The site on this outer membrane protein from Gammaproteobacteria posed a problem of mixed chemistry. Helical residues such as Leu38, Tyr42 and Ile45 and the strand residues Phe84 and Trp96 offered nonpolar surface, but among them lay polar and charged groups, including Glu43, Gln49, Asp80 and Lys82. A binder had to cover the first kind without stranding the second away from water. All structures and outcomes described here were computed, and none was measured.

The target sequence was: MKKLFAAAIFLSVIPNAYALSHGDTATLKEGTFNCKKLTDFYEMISYIQDKDQQGMMGLITSGKCRLLKESMTVEIQNVDDKGFVFFITPGGHGGWSATQFFKE

The starting binder, a nanobody of 122 residues, was: QVQLVESGGGLVQAGASLRLSCAASGSIDDSDIAAMGWYRQAPGKQRELVAAIFIPIGEYNYADSVKGRFTISRDRAKNMVYLQMNSLKPEDTAVYYCNFLIRRRGQLNFSWGQGTQVTVSS

The predicted pose of the binder on its target:
Amino acid sequence: MKKLFAAAIFLSVIPNAYALSHGDTATLKEGTFNCKKLTDFYEMISYIQDKDQQGMMGLITSGKCRLLKESMTVEIQNVDDKGFVFFITPGGHGGWSATQFFKE
Amino acid sequence: QVQLVESGGGLVQAGASLRLSCAASGSIDDSDIAAMGWYRQAPGKQRELVAAIFIPIGEYNYADSVKGRFTISRDRAKNMVYLQMNSLKPEDTAVYYCNFLIRRRGQLNFSWGQGTQVTVSS
């Protein structure tokens, strides 16, 4: 971070680790997931935290979510103040993720 | 740390109503809450999302099996979430869990209650 902009980013970074905005190109980390609907994403978060592999696989095999085998660069469409992120792939498909799943 | 306590479960006849309540205690700021929801799990089945409120977008979502019968609501001042369950069916028998999805330091994490039993007899 630049010296002057480090002070501004420090104020932004104190409340969270990432600053993503509409129109940004950002990279999803490999080993993370994204989902077609926000409700699917919500359910997947719960399965991951509970280490419920059957639940996670159910969402993946049904096509509601996918697990990234490698990082993926996407365009950010919406980032809310609660950390939900809607993005578009280069192929034009939308997905839901969270700020914590993006590379810094 | 946030602790969630459900109440309002019980044994009822088909067609009856119940209202579940979920109280959040501990250090919680309303601005940190990203979503609130109710899940249910019957013996031998996977847990199922019943209803959720997504705070930033103001979206309410329901499982197809409960649409028109169940209503999720919140009391912001008390950090409470409710599930009004009308026209109960034997298929609604399950342990019901509330959860809050909380954003702190850029991380989204669930807090879960211990669950409350709802049993609907035919």

Residues were numbered sequentially along each chain, without an antibody numbering scheme. The starting design could not be placed reliably on the target, and it served as the running best until another design surpassed it.

Trial 1 combined p.Pro56Gly and p.Ile57Leu in CDR2 with p.Arg103Asn in CDR3, and was predicted to stabilize the complex greatly. A well-defined arrangement emerged. Binder Leu57 lay against target Asp80 and Trp96, Gly56 skimmed target Asp80, Asp81 and Lys82, and Asn103 formed a hydrogen bond to the backbone of that lysine. Glycine may have freed the loop to bring the leucine onto the tryptophan ring, and removing arginine may have avoided repulsion from the lysine. The contributions could not be separated, and all three replacements were carried forward.

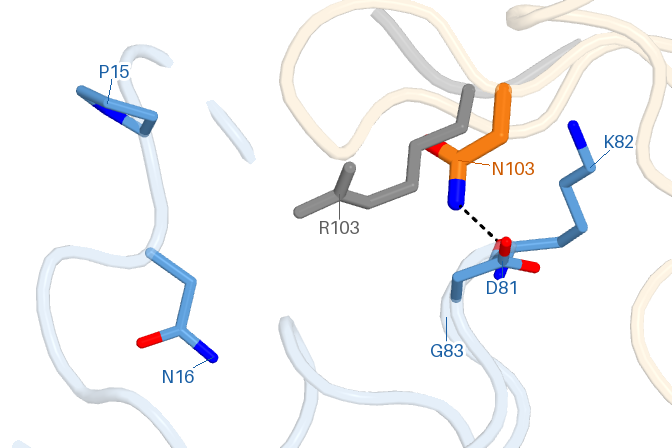
The p.Arg103Asn replacement near target Pro15, Asn16, Asp81, Lys82 and Gly83, with the old side chain gray, the new one orange and target residues blue. Only one of the repeated predictions is pictured each time, with dashes for its possible hydrogen bonds; the text counts only contacts that most of the models share.

Trial 2 introduced p.Phe110Trp in CDR3, which was predicted to destabilize the complex severely. The phenylalanine had rested on target Tyr42, Ile45 and Ser46, while its backbone formed a hydrogen bond to target Gln49. With tryptophan, no dependable binding geometry remained. The larger indole probably did not fit against this helical surface, and the running best kept its phenylalanine.

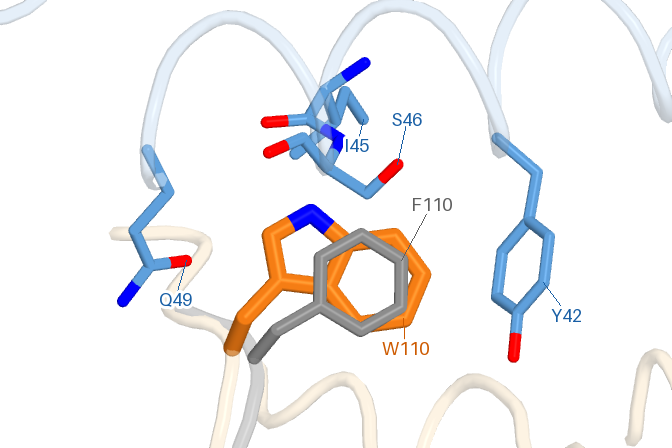
The p.Phe110Trp replacement beside target Tyr42, Ile45, Ser46 and Gln49.

In trial 3, the neighboring CDR3 replacement p.Asn109Gln was predicted to leave the stability of the complex essentially unchanged. Both amides made only glancing contact with target Gln49. The added methylene apparently found nothing useful to reach at this edge of the interface, and Asn109 stayed.

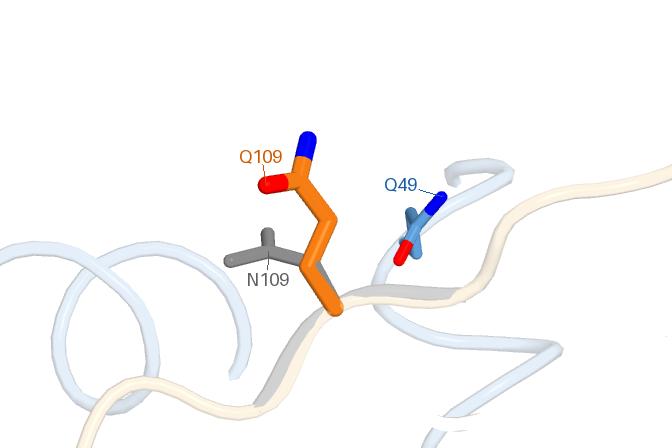
The p.Asn109Gln replacement next to target Gln49.

For p.Phe54Ile in CDR2, tested in trial 4, the prediction was a large destabilization. Binder Phe54 had bridged Leu38, Thr39 and Tyr42 on the target helix and Phe84 on a target strand. With isoleucine the binder lost its defined position. Nonpolar character alone was evidently insufficient, perhaps because a shorter, branched side chain could not span this patch or meet its aromatic rings as a flat ring did. The replacement was discarded.

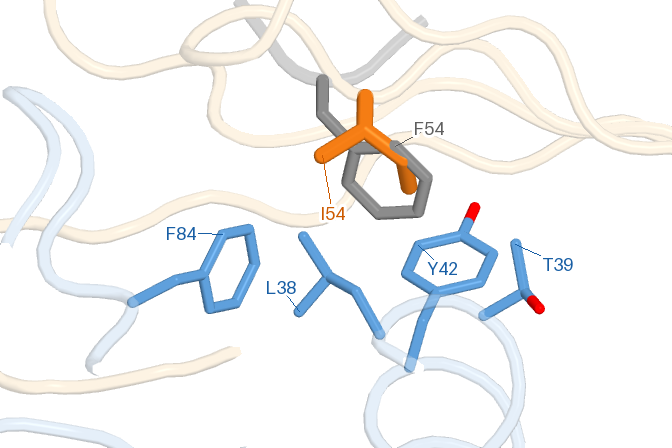
The p.Phe54Ile replacement among target Leu38, Thr39, Tyr42 and Phe84.

Trial 5 made the CDR2 replacement p.Ile55Pro and was predicted to stabilize the complex. Isoleucine had leaned on target Lys82, whereas proline only grazed it, so direct contact did not explain the gain. Elsewhere, however, binder Ala52 came to rest against target Tyr42. Proline restricts backbone rotation, and it may have held the loop in a shape that seated its neighbors better. This design became the running best.

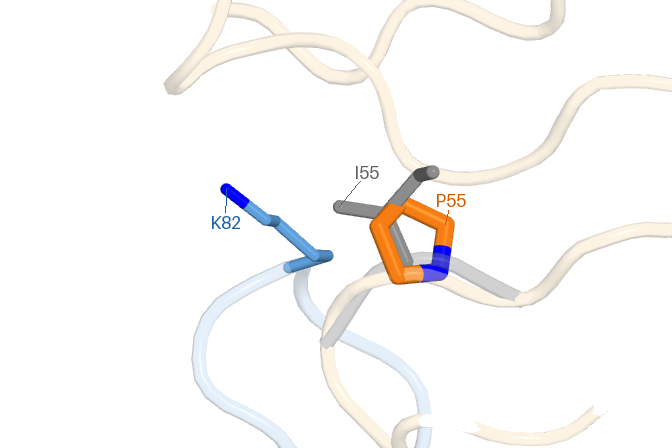
The p.Ile55Pro replacement beside target Lys82.

Trial 6 joined p.Phe54Trp in CDR2 to p.Leu101Lys and p.Asn103Gln in CDR3, a set predicted to destabilize the complex strongly. No credible arrangement survived. In the running best, Phe54 had filled the patch between helix and strand, Leu101 had nestled against target Tyr42, Ile45 and Phe84, and Asn103 had bonded to the backbone of target Lys82. Lysine would have brought a charge into nonpolar surroundings, tryptophan added bulk, and glutamine moved the amide farther out. Any of these could have been responsible, and none was kept.

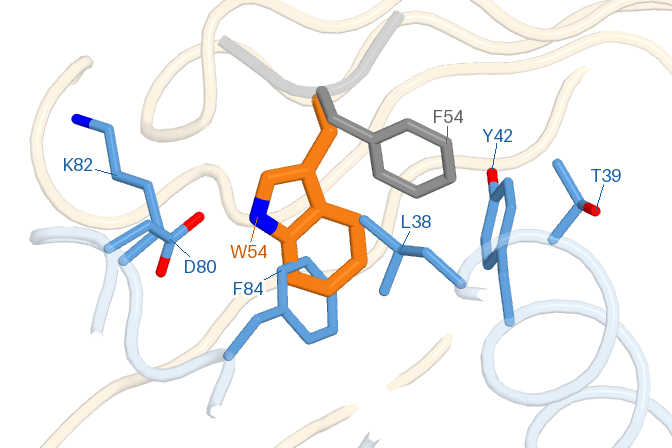
The p.Phe54Trp replacement, with the variant laid onto the earlier design's pose, near target Leu38, Thr39, Tyr42, Asp80, Lys82 and Phe84.

Trial 7 tested p.Ala34Leu in CDR1, and a large loss of complex stability was predicted. The alanine methyl group had sat directly against target Phe84, and with leucine the binder could no longer be placed with any certainty. The likely reason was lack of room: where a methyl already reaches the ring, a longer side chain tends to push the partners apart. Ala34 was retained.

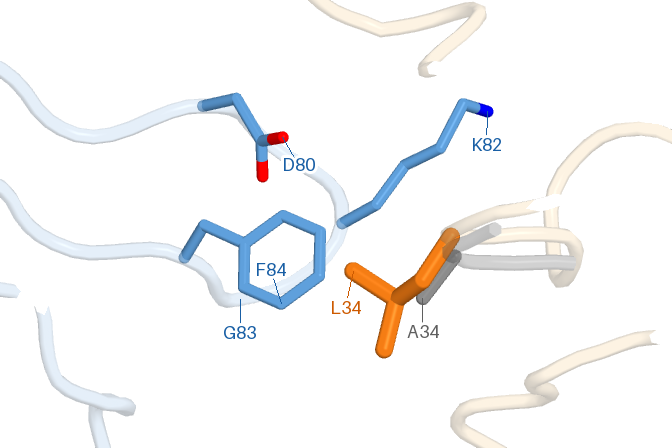
The p.Ala34Leu replacement near target Asp80, Lys82, Gly83 and Phe84.

In trial 8, p.Phe54Trp and p.Pro55Leu in CDR2, together with p.Phe110His in CDR3, were predicted to destabilize the complex sharply. Both phenylalanines had touched target Tyr42, and Pro55 had brushed target Lys82, but the variant had no settled orientation. Histidine offered a more polar ring to the surface around target Ile45, and leucine removed the proline's constraint. Tryptophan at binder position 54 had now appeared in two unfavorable combinations, though never alone, so its own effect remained uncertain. The running best stood.

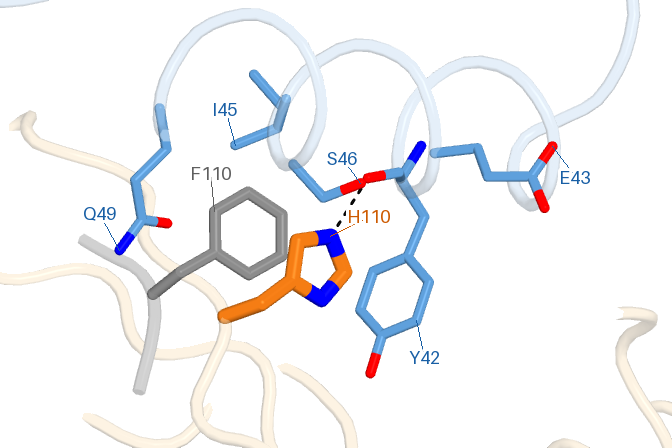
The p.Phe110His replacement alongside target Tyr42, Glu43, Ile45, Ser46 and Gln49.

Trial 9 brought together p.Ala35Ile and p.Gly37Tyr in CDR1 and p.Leu108Ile in CDR3, with a major predicted destabilization. Binder Ala35 had touched target Tyr42, the backbone of Gly37 had formed a hydrogen bond to the same tyrosine, and Leu108 had covered target Ile45 and Gln100. The variant gave no trustworthy complex. Enlarging two small residues so near the tyrosine plausibly crowded it, although the shifted branch at position 108 could also have mattered. All three were dropped.

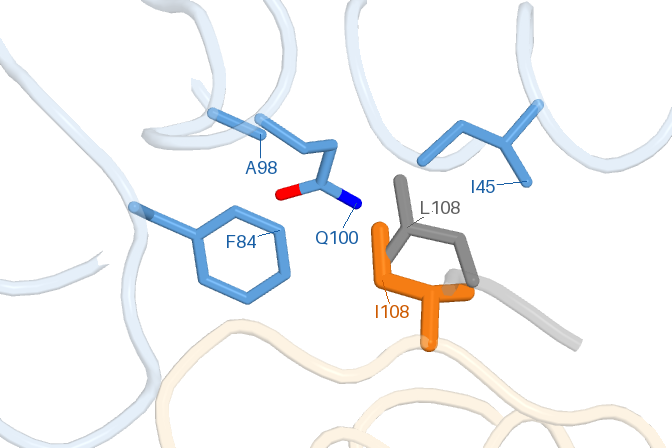
The p.Leu108Ile replacement near target Ile45, Phe84, Ala98 and Gln100.

Trial 10 made the single CDR1 replacement p.Ala35Met, which was predicted to destabilize the complex heavily. The snug contact between alanine and target Tyr42 gave way to an unresolved binding mode. Methionine is flexible and usually suits aromatic neighbors, so the result suggested that there was little space beyond a methyl group. That reading also fitted the earlier combination containing Ile35, and alanine remained.

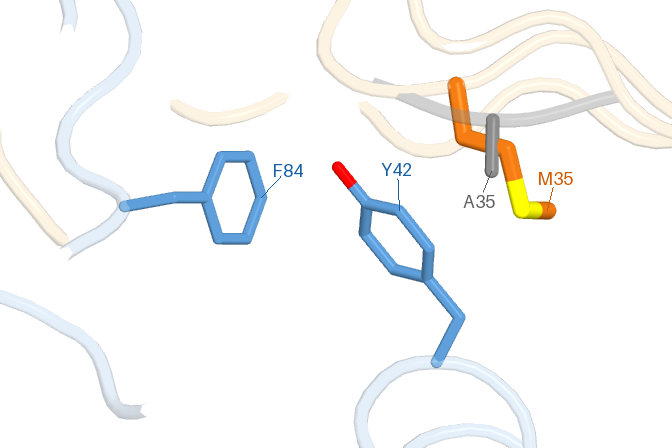
The p.Ala35Met replacement beside target Tyr42 and Phe84.

Trial 11 comprised p.Asp30Ser in CDR1, p.Leu57Gly in CDR2 and p.Gln107Ile in CDR3, and was predicted to destabilize the complex. Ser30 touched target Lys82 as lightly as aspartate had, but lacked its complementary charge. Gly57 gave up the leucine's contact with target Trp96 and only grazed Asp80, while Ile107 lost the glutamine's faint contact with target Gln100. Binder Ala52 also parted from target Tyr42, Leu108 left target Gln100, and binder Arg76 came near the like-charged Lys82. The loss of nonpolar cover on Trp96 was a plausible cause, but it was not isolated. The set was not adopted.

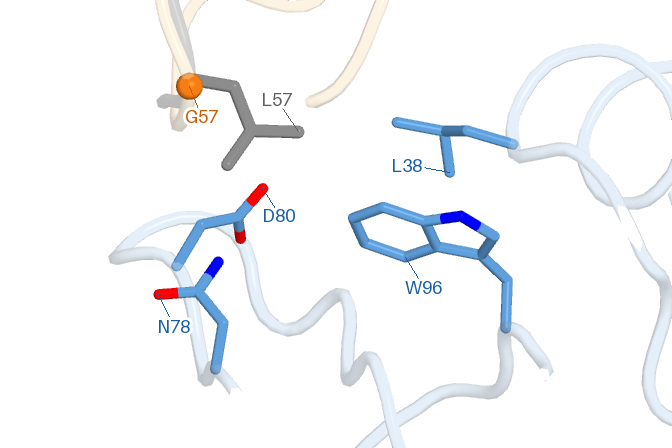
The p.Leu57Gly replacement near target Leu38, Asn78, Asp80 and Trp96.

With p.Asn61Pro in CDR2, trial 12 was predicted to make the complex less stable. Both residues lay against target Thr39, so the contacts did not account for the difference. Proline lacks a backbone amide hydrogen and may have strained this stretch of the binder. Asn61 was kept.

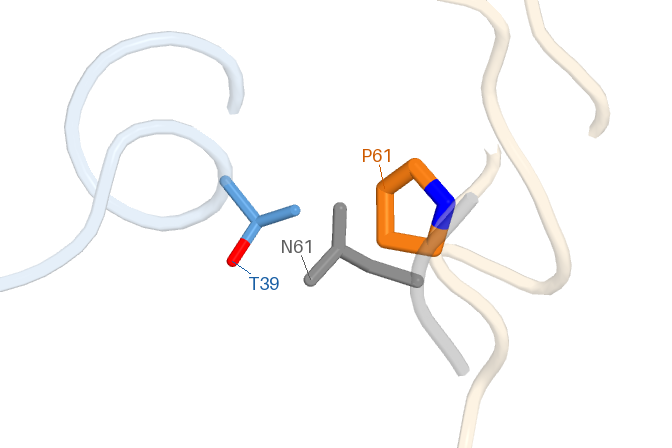
The p.Asn61Pro replacement next to target Thr39.

Trial 13 combined p.Gly37Arg in CDR1 with p.Phe54Ile and p.Gly56Val in CDR2, and the predicted destabilization was large. The binder again had no reliable placement. Arginine put a long, charged side chain where the glycine backbone had bonded to target Tyr42, and valine added branching where Gly56 had skirted target Asp80 to Lys82. Because Ile54 alone had already been highly unfavorable in trial 4, little could be inferred about either glycine. The running best was unchanged.

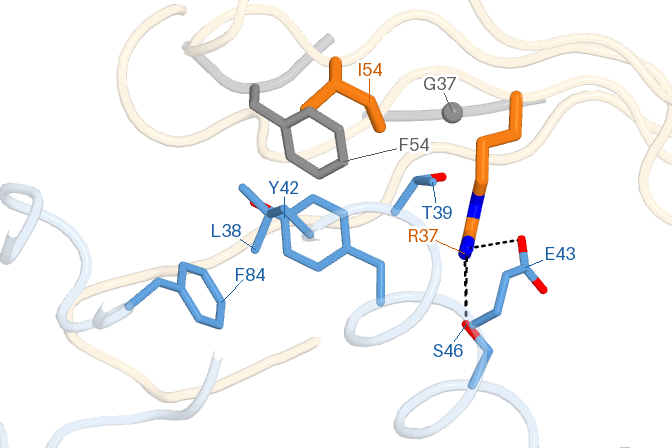
The p.Phe54Ile and p.Gly37Arg replacements with target Leu38, Thr39, Tyr42, Glu43, Ser46 and Phe84.

The CDR3 replacements of trial 14, p.Asn103Gly, p.Gly106Asp and p.Leu108Phe, were together predicted to destabilize the complex profoundly. Asn103 had bonded to the backbone of target Lys82, the Gly106 backbone had bonded to target Gln100, and Leu108 had lain across target Ile45 and Gln100. No convincing complex was found for the variant. Removing the amide, restricting a flexible glycine and inserting a rigid ring could each have disturbed the loop, and none of these changes went forward.

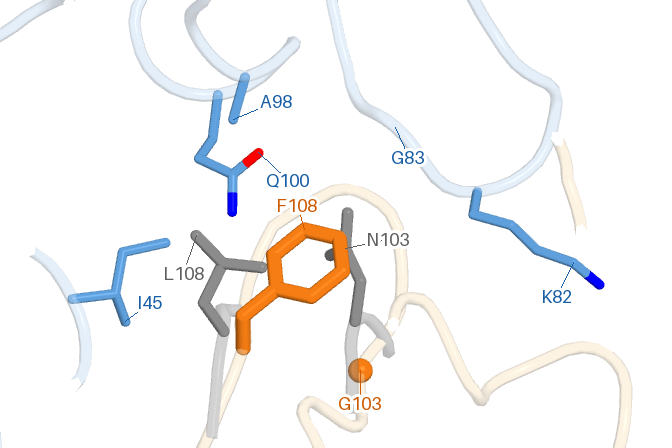
The p.Leu108Phe and p.Asn103Gly replacements, with the variant laid onto the earlier design's pose, near target Ile45, Lys82, Gly83, Ala98 and Gln100.

Trial 15 introduced p.Phe110Leu in CDR3 and was predicted to stabilize the complex. Leucine preserved the contacts with target Tyr42, Ile45 and Ser46 and the backbone hydrogen bond to Gln49, and it also settled against that glutamine. An aromatic ring was therefore dispensable here. Considered with the tryptophan result and the combination containing histidine, this suggested that a compact nonpolar side chain followed the helix surface best. The variant became the running best.

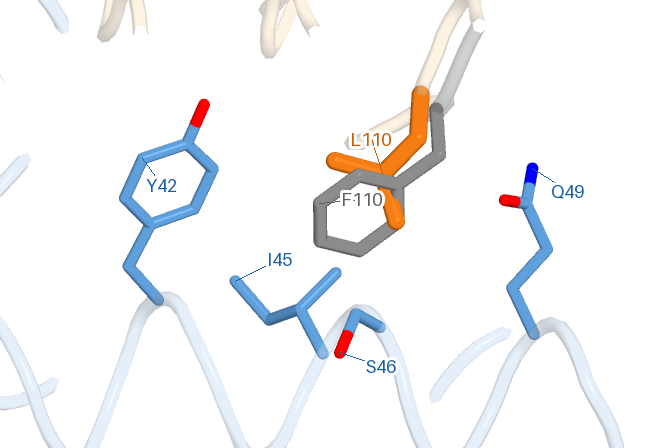
The p.Phe110Leu replacement beside target Tyr42, Ile45, Ser46 and Gln49.

In trial 16, p.Ala35Gly in CDR1 was predicted to lower the stability of the complex. Without the methyl group, this position only brushed target Tyr42. The framework lost contacts too: binder Tyr39 no longer bonded to the backbone of target Tyr42 or rested on target Ser46, and binder Gln46 lost its hydrogen bond to target Asp52. The methyl seemed to help seat the wider interface, filling a space too small for methionine. Ala35 stayed in place.

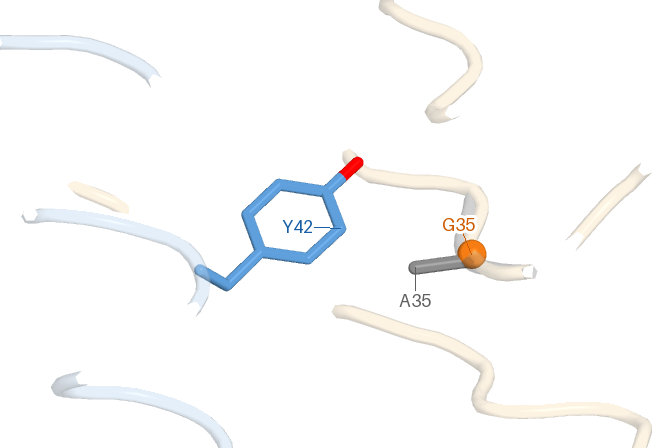
The p.Ala35Gly replacement next to target Tyr42.

Trial 17 tested p.Leu108Gln in CDR3, for which a steep fall in complex stability was predicted. In the running best, leucine had rested against target Gln100. Glutamine lost that contact and instead made a backbone hydrogen bond to target Gln49, which evidently did not compensate. A polar amide was probably a poor substitute for leucine so near target Ile45, and the replacement was rejected.

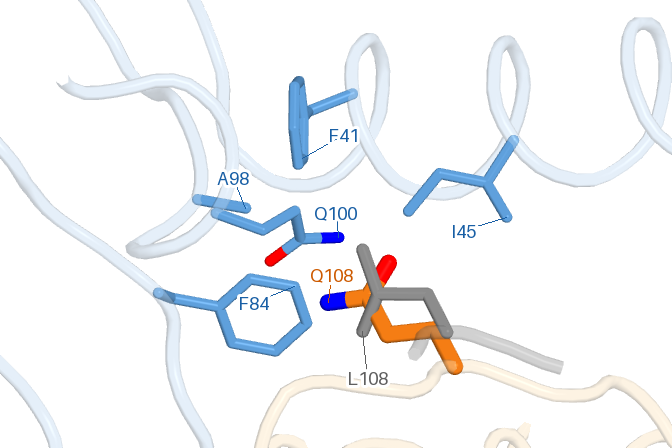
The p.Leu108Gln replacement among target Phe41, Ile45, Phe84, Ala98 and Gln100.

The best design overall was that of trial 15, carrying p.Ile55Pro, p.Pro56Gly, p.Ile57Leu, p.Arg103Asn and p.Phe110Leu. It was predicted to form a far more stable complex than the starting design, with a well-defined interface.

Its sequence was: QVQLVESGGGLVQAGASLRLSCAASGSIDDSDIAAMGWYRQAPGKQRELVAAIFPGLGEYNYADSVKGRFTISRDRAKNMVYLQMNSLKPEDTAVYYCNFLINRRGQLNLSWGQGTQVTVSS

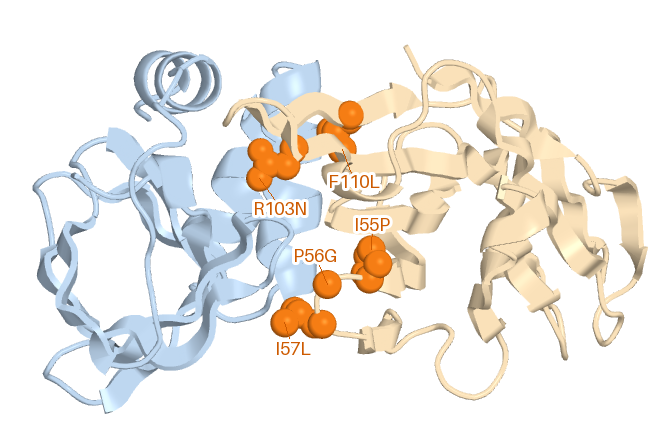
The whole final complex, with the target pale blue, the binder pale orange and the side chains that differ from the start as orange spheres.

Taken together, the predictions favored a binder fitted closely around target Tyr42 and the neighboring Ile45 and Phe84. On the binder, they favored phenylalanine at 54 to bridge helix and strand, alanine at 34 and 35 where space appeared tight, leucine at 108 and 110, and proline at 55, probably for loop shape. Gly37, Gly56, Leu57, Leu101, Asn103 and Gly106 also belonged to the favored interface, but were changed only in combinations, so their individual requirements were less certain. The framework contributed as well, though it was never varied: binder Tyr39, Leu49 and Trp112 lay along the target helix, and binder Arg47 formed a salt bridge with target Asp50.

The predictions argued against added bulk at binder positions 34, 35 and 110, glycine at 35, isoleucine in place of the ring at 54, proline at 61 and a polar amide at 108. Above all, they favored nonpolar side chains sized to the available space, supported by hydrogen bonds that often involved the backbone.